The target was the cytosolic fatty-acid binding proteins domain-containing protein from Diploscapter pachys.

Target sequence: MSPIDQFLGKWQLETHDNFENYMKELDVGIITRKGALASMALKPTLEISQKGDKYEFASKSTFKNSAIQFHLGEEFDEVALDGRNVKTKIVLEGDKLVQTQAHTKEGEKDTVLTRWVEGGNKLILIWKCGSVQSTWTFTKI

Starting nanobody (VHH), numbered sequentially: EVQLVESGGGLVQAGGSLRLSCVASGILTDDQIMAWYRQPPGNERDWVATIVGKIRLDADSVKGRFTVSRDNAKNTLYLQMNSLEPEDTATYYCWDFFGKIWGQGTLVTVSS

Structure prediction before any mutation:
Amino acid sequence: MSPIDQFLGKWQLETHDNFENYMKELDVGIITRKGALASMALKPTLEISQKGDKYEFASKSTFKNSAIQFHLGEEFDEVALDGRNVKTKIVLEGDKLVQTQAHTKEGEKDTVLTRWVEGGNKLILIWKCGSVQSTWTFTKI
Amino acid sequence: EVQLVESGGGLVQAGGSLRLSCVASGILTDDQIMAWYRQPPGNERDWVATIVGKIRLDADSVKGRFTVSRDNAKNTLYLQMNSLEPEDTATYYCWDFFGKIWGQGTLVTVSS
């Protein structure tokens, strides 16, 4: 069984911390930050699925719906949640999915999203920008 | 088109209370993200409180003193302000996040 199989399925956001400071580090304005936080209180969902050798992350929230499709280890273009146009690569490092987002515009910052599963039913997501981290915890549904 | 009209502002002594109302011209539902912001004289608008469904979020500076609420039957958003301080002096605005619509504001002046 591949380590990535534990990620497949539907996940619902249960808790989050420090995400406003993560958004501030990325220069997101106050009105957008407060709207995003309010939308997170409605417990958005993430569906992770596999179609052949491609994977899909489909996020649904009142703030933003998005889907990305990718092969592990291959760079692709992504519009990050905060609005940056980034070059993204997602790799499996042990039991963790590591998503690197490299900026494409002068003055913007790079970010790293790290995901892992605990006990088969909890998905942890760490958002990192420089020294600022935010933790999201999802529950399998 | 939804319009938002705030009322209930005025002059109040420190320690006092006011209740602000924001009446929407359209139907309010629990899915809307509604908020109060305030703009102190000479300063930028700052966030006060948000309501979505039954969930309330509020700024640390007003926590325990201000309560946001909504009455969908009356298409009205409220802000109950207790234990007012001079630093609460500002024009208070109602905001509809998805509609991208501000009200015209209501002035609250808190005297020492």
């Amino acid at each position: 069984m591949s380590p990535i199989d534990q990620f497949l399925g539907k996940w619902q956001l249960e808790t989050h911390d420090n995400f406003e400071n993560y958004m501030k580090e990325l220069d997101v304005g106050i009105i957008t930050r407060k709207g995003a936080l309010a939308s997170m209180a409605l417990k958005p969902t993430l569906e992770i699925s596999q179609k052949g050798d491609k994977y899909e992350f489909a996020s649904k929230s009142t703030f933003k719906n998005s889907a990305i499709q990718f092969h592990l280890g291959e760079e692709f273009d992504e519009v990050a949640l905060d609005g940056r146009n980034v070059k993204t690569k997602i790799v499996l490092e042990g039991d963790k999915l590591v998503q690197t987002q490299a900026h494409t515009k002068e003055g913007e910052k790079d970010t790293v999203l790290t995901r892992w599963v605990e006990g088969g039913n909890k998905l942890i997501l760490i958002w990192k920008c420089g020294s600022v981290q935010s933790t999201w915890t999802f529950t399998k549904i | 088109e939804v319009q938002l009209v705030e009322s209930g502002g005025g002059l109040v002594q420190a320690g006092g209370s006011l209740r602000l109302s924001c009446v929407a011209s359209g139907i309010l539902t629990d899915d809307q993200i509604m908020a109060w912001y305030r703009q102190p004289p000479g300063n930028e608008r700052d966030w006060v409180a948000t309501i979505v469904g039954k969930i309330r979020l509020d700024a640390d500076s007003v926590k325990g003193r201000f309560t946001v609420s909504r009455d969908n039957a009356k298409n009205t958003l409220y802000l109950q302000m207790n234990s007012l301080e001079p630093e609460d002096t500002a024009t208070y605005y109602c905001w509809d996040f998805f509609g991208k619509i501000w009200g015209q504001g209501t002035l609250v002046t808190v005297s020492s």

Nothing was measured experimentally; all structures and binding effects were computational predictions.

T50R+L57I, both in the nanobody's CDR2, was predicted to weaken binding greatly compared with the starting design, the initial incumbent. L57 had rested against A38 in a target helix, with T50 just grazing the same residue. The mutant could not be placed reliably on the target. A long, charged arginine may have fitted poorly beside that small nonpolar side chain, though the reshaping of position 57 could also have mattered.

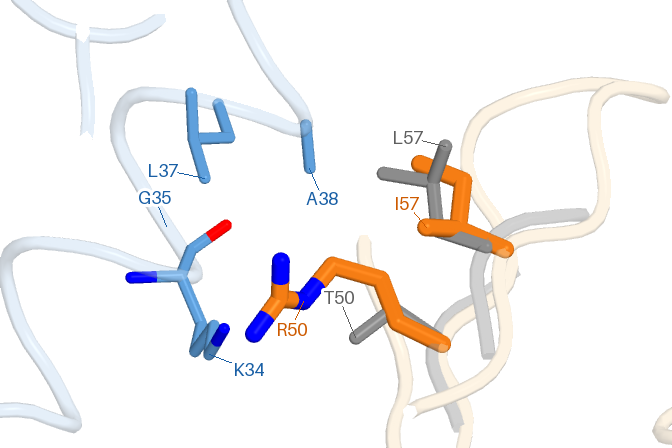
T50R+L57I overlaid on the incumbent's pose, with old side chains in gray, new ones in orange and target K34, G35, L37 and A38 in blue. These views use one predicted model apiece and draw its polar contacts as dashes; the text follows the consensus of the predictions, so the two can differ.

I33Y+T50W+V52N was far less likely to bind, by the model. I33 in CDR1 and T50 and V52 in CDR2 had all bordered target A38, and V52 also met target L42. No dependable complex emerged, so crowding by the aromatic rings and loss of valine's nonpolar contact were only plausible explanations.

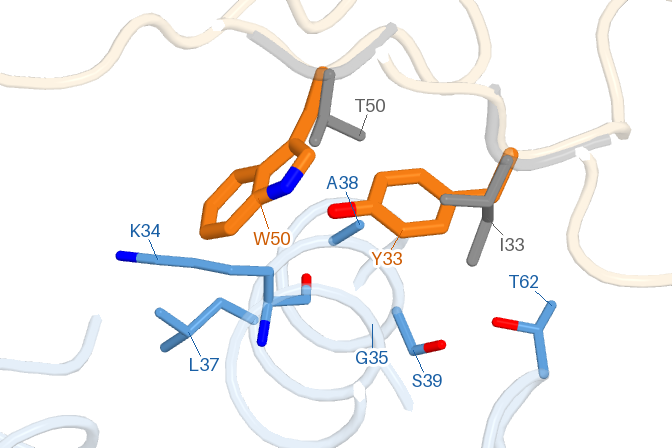
I33Y+T50W on the incumbent's pose near target G35, A38, S39 and T62.

With L57A+F98D, predicted binding was sharply reduced. L57 had covered target A38, while F98 in CDR3 lay against target loop residue T62. Both edits removed hydrophobic surface and one added a charge, but the mutant's position was too uncertain to show which mattered.

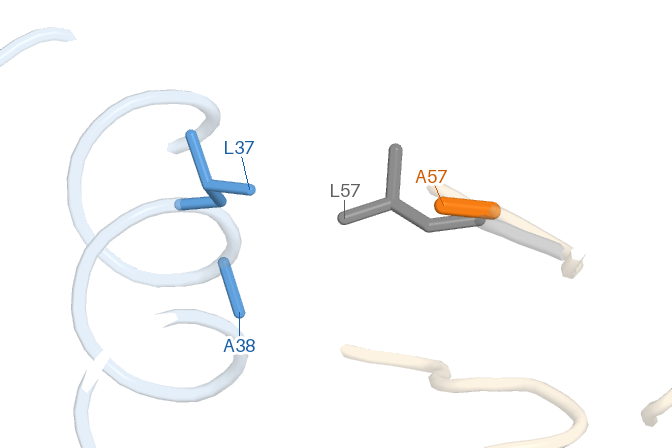
L57A on the incumbent's pose beside target L37 and A38.

The CDR3 mutant F97L+F98I was predicted to weaken binding severely. F97 had bridged the target's helical I31 and G35 and its loop residue F63, while F98 met T62. Smaller aliphatic side chains perhaps could not span that surface, although there was no trustworthy pose to check this against.

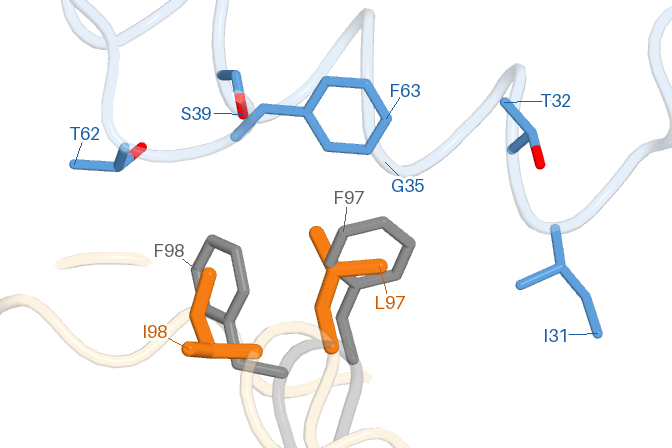
F97L+F98I with target I31, G35, T62 and F63.

I55M+F97L left the nanobody much less likely to bind, by the model. I55 in CDR2 had touched target A41, and the mutant had no well-defined binding mode. The recurrence of F97L cast suspicion on losing the ring over target I31 and G35, without clearing the methionine.

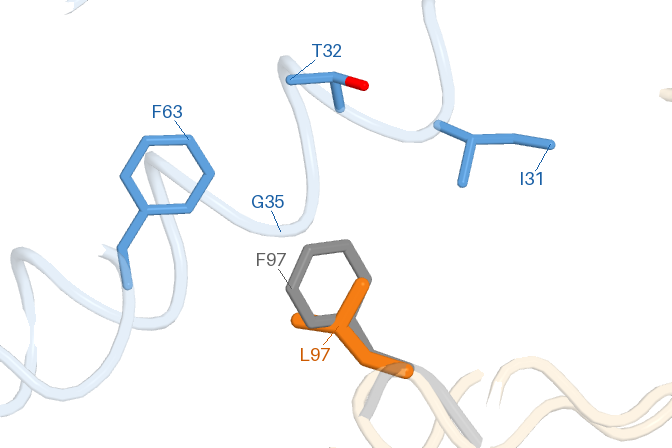
F97L on the incumbent's pose near target I31, G35 and F63.

For V52I+I55T+F98Y, predicted binding was greatly reduced. The edits added bulk against target A38 and L42, put a hydroxyl beside nonpolar A41, and added another to the ring near T62. These were modest chemical changes, and without a reliable complex the contacts did not explain so large a drop.

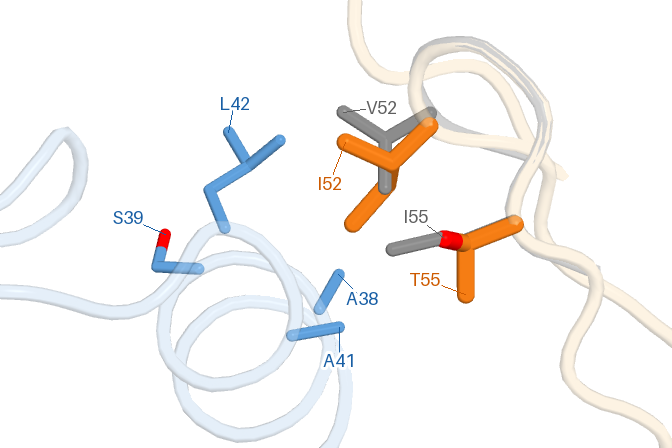
V52I+I55T on the incumbent's pose beside target A38, A41 and L42.

V52N alone was predicted to weaken binding drastically. Valine had sat against target A38 and L42, and its replacement left no convincing pose. Neither target side chain can hydrogen-bond to an amide, so asparagine probably gave up favorable interactions with water for little return.

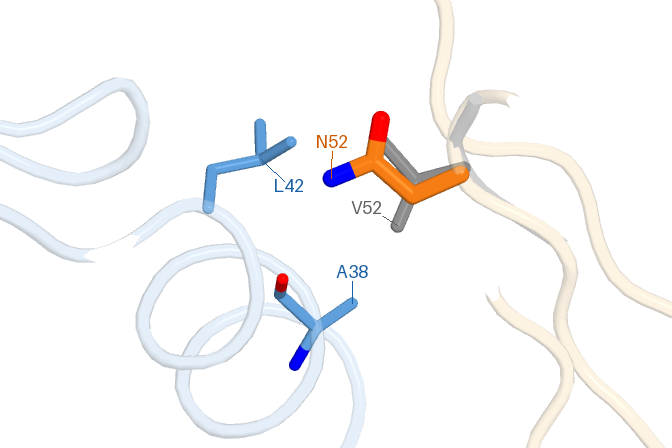
V52N on the incumbent's pose with target A38 and L42.

D31S+I55V+F97Y was more likely to bind, by the model, and became the incumbent. Y97 kept the ring against target I31 and G35 and hydrogen-bonded to their backbone, though it no longer met F63. V55 only brushed target A41, and binder position 31 in CDR1 made no consistent contact before or after. Elsewhere, binder I33 reached target F63 and framework W47 reached target I30. Tyrosine was the likeliest contributor, since glycine leaves backbone accessible to a hydroxyl, but no mutant isolated it.

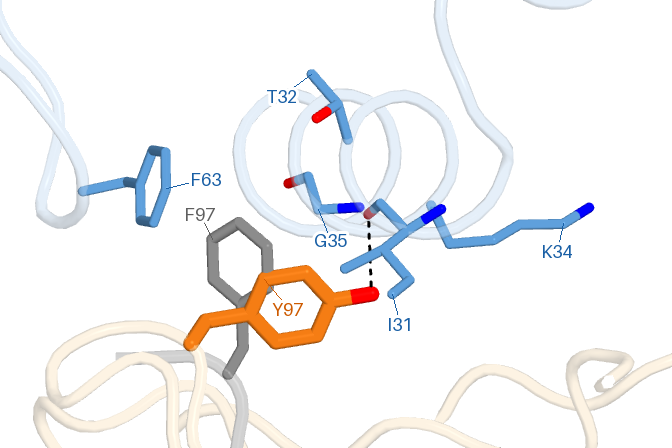
F97Y with target I31, K34, G35 and F63.

Against this new incumbent, V52M+Y97T was predicted to weaken binding heavily. V52 had been touching target L42, and Y97 the helix at I31 and G35. The mutant's placement was unresolved. Threonine retained a hydroxyl but presumably lacked the reach to use it as tyrosine had, and the longer methionine may have added strain.

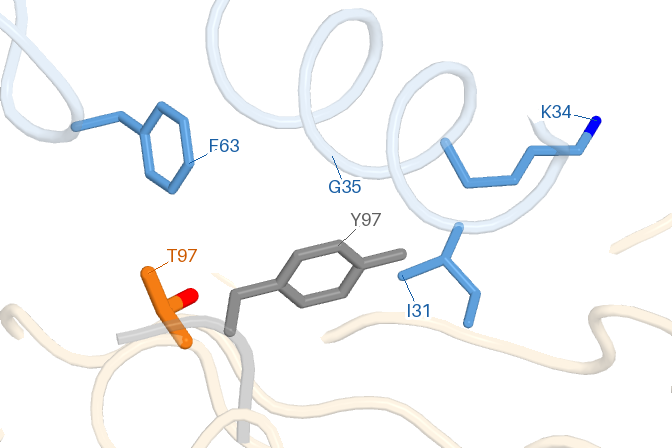
Y97T on the incumbent's pose near target I31, G35 and F63.

With I33F+V52H+V55F, predicted binding was reduced. F33 kept the contacts with target A38 and F63 and added G35. H52 stayed on target L42 while touching and hydrogen-bonding to T62, and F55 sat more fully against A41. These added contacts did not explain the decline, a reminder that touching more of a target need not mean fitting it better.

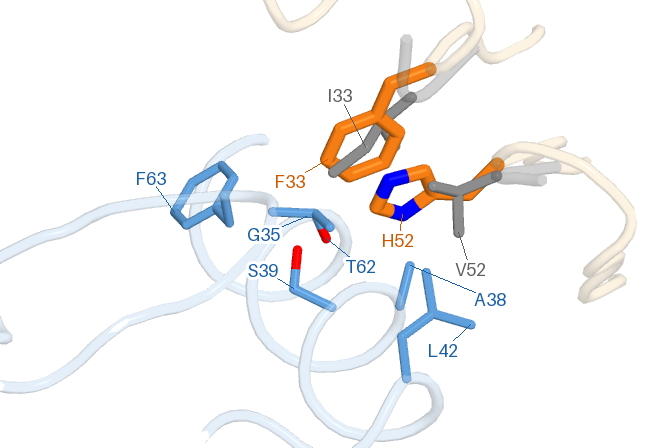
I33F+V52H among target G35, A38, L42, T62 and F63.

V55I+W95F left predicted binding essentially unchanged and was not kept. Isoleucine restored fuller contact with target A41, and F95 in CDR3 rested on target I31 as tryptophan had. Binder F98 gained target F63, while Y97 lost its hydrogen bond to the backbone of target G35. The gains and losses may have cancelled.

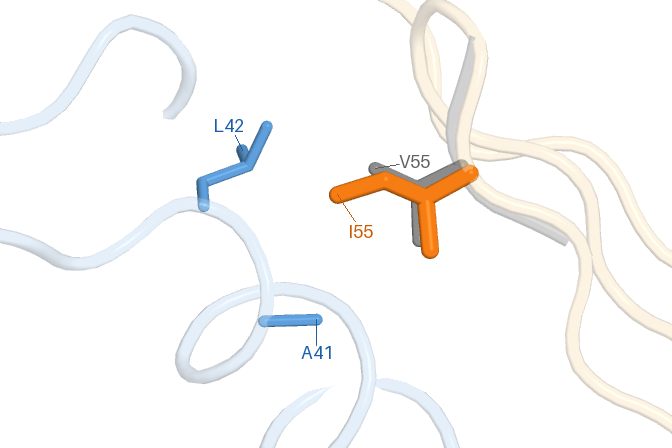
V55I beside target A41 and L42.

By the model, V55L+L57A+Y97N was far less likely to bind. It enlarged the side chain near target A41, shortened the one on A38 and removed the ring over I31 and G35. No credible pose remained. Either loss of surface could have been responsible, and asparagine was probably too short to reproduce tyrosine's hydrogen bonds.

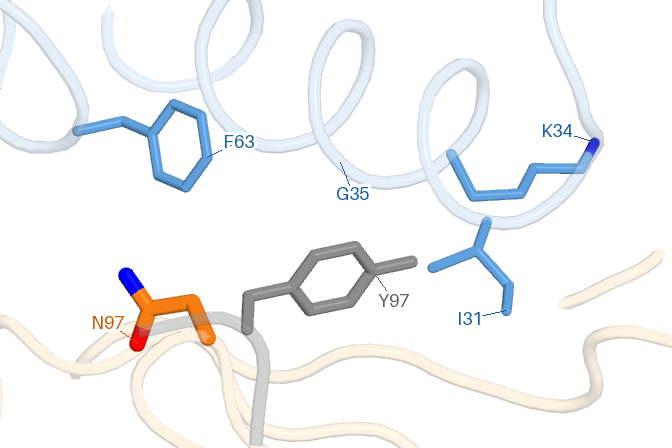
Y97N on the incumbent's pose near target I31, G35 and F63.

L57P+W95F+Y97T was predicted to weaken binding by a wide margin. The original residues had covered target A38, I31 and G35, and the mutant could not be positioned with confidence. Since W95F had been tolerated alongside V55I, the likelier causes were losing tyrosine and replacing leucine with backbone-constraining proline.

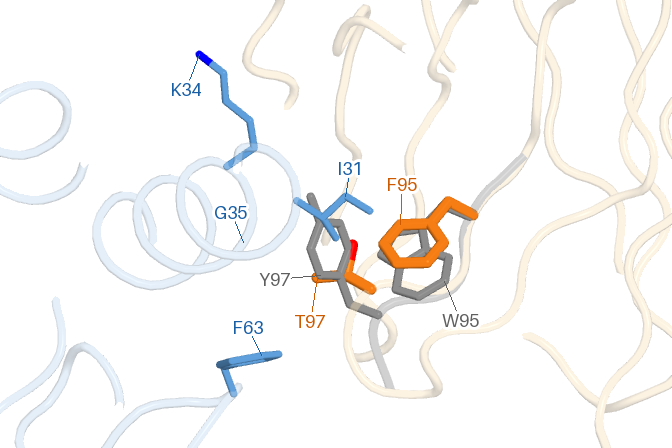
W95F+Y97T on the incumbent's pose with target I31, G35 and F63.

With L57G alone, predicted binding was steeply reduced. Glycine removed the side chain that had covered target A38, and the model found no reliable arrangement. This isolated position 57 as important, probably for nonpolar contact or for supporting the local fold. The mutants carrying isoleucine, alanine or proline there were consistent with a need for leucine's particular shape.

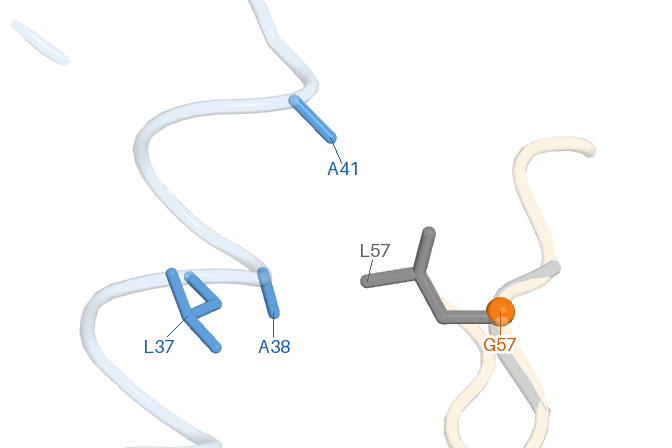
L57G on the incumbent's pose beside target L37, A38 and A41.

I33M was predicted to strengthen binding and was carried forward. Methionine retained isoleucine's contacts with target A38 and F63 and extended to G35 and S39, while binder V55 settled against target A41. A flexible, unbranched chain plausibly followed the shallow surface formed by these small helix residues. Rigid rings may have suited it less, although phenylalanine and tyrosine were tried only alongside other edits.

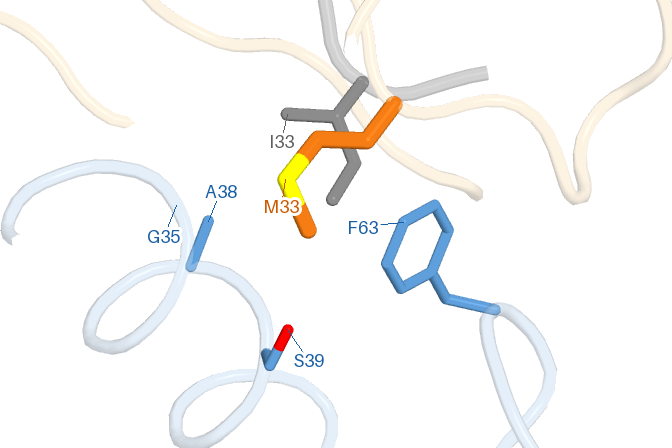
I33M with target G35, A38, S39 and F63.

Adding G53A in CDR2 left predicted binding about the same, so the incumbent stayed. Glycine had made no lasting contact, and the new methyl group only skimmed target L42 and T62, apparently too lightly to matter.

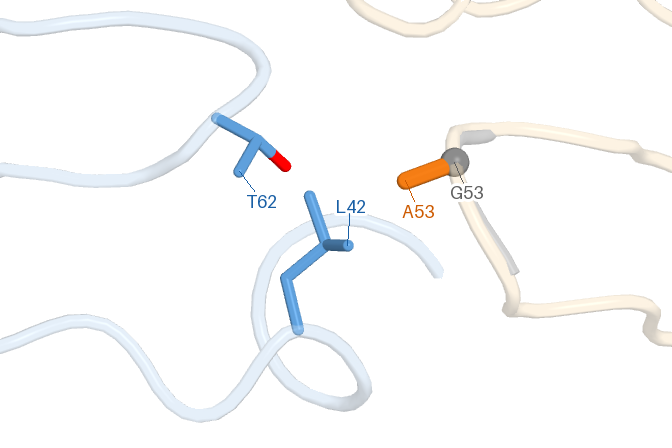
G53A near target L42 and T62.

The CDR1 mutant Q32S was about as likely to bind as the incumbent, by the model, and was not retained. Neither glutamine nor serine engaged the target consistently, which fitted a neutral exchange of polar side chains.

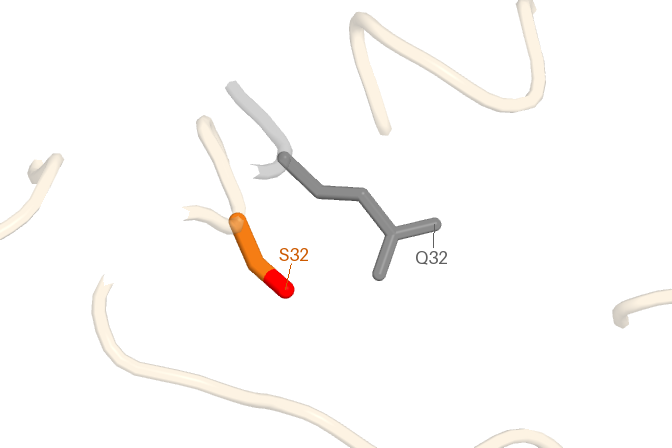
Q32S, with no target residue close enough to be drawn.

With G53A+F98N, predicted binding was improved, and both edits were kept. Neither position had a persistent contact in the incumbent. Now A53 lay against target T62 and N98 against target F63, while binder S31 also reached T62. Since G53A alone had been neutral, the gain seemed to require F98N, either by itself or together with alanine. Removing a bulky ring may have let the nanobody sit closer to this target loop.

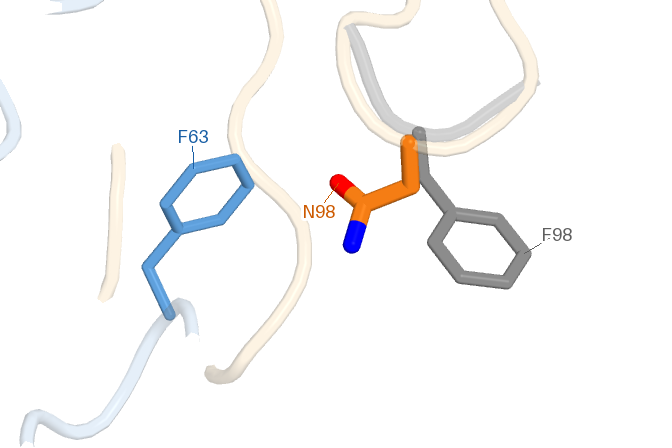
F98N beside target F63.

The best design overall was therefore D31S+I33M+G53A+I55V+F97Y+F98N. By the model, it was far more likely to bind than the starting nanobody, and its interface was predicted with confidence.

Final sequence: EVQLVESGGGLVQAGGSLRLSCVASGILTDSQMMAWYRQPPGNERDWVATIVAKVRLDADSVKGRFTVSRDNAKNTLYLQMNSLEPEDTATYYCWDYNGKIWGQGTLVTVSS

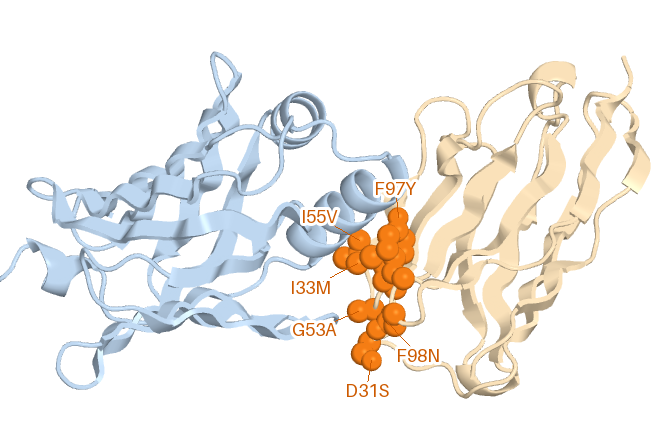
The whole final complex, with the target in pale blue, the binder in pale orange and side chains that differ from the start as orange spheres.

For this target, the predictions favored a closely fitted, mostly nonpolar surface along the helical stretch from I30 to L42. Binder Y37, W95 and W102 gathered around target I31, and binder W47 covered target I30 and K34; of these, only position 95 was varied, and it tolerated phenylalanine in one pairing. Binder position 97 appeared to need an aromatic ring, with tyrosine also offering hydrogen bonds to the target backbone. Flexible methionine was favored at 33, leucine at 57 over target A38, and compact hydrophobic residues at 52 and 55 against target L42 and A41. At the target's T62 and F63 loop, the preferred combination was the binder's small S31, A53 and N98.

The clearest things to avoid, in the predictions, were asparagine at binder position 52 and glycine at 57. Combined edits also argued, less directly, against removing the ring at 97, placing large residues at 50, or filling 33, 52 and 55 with rings.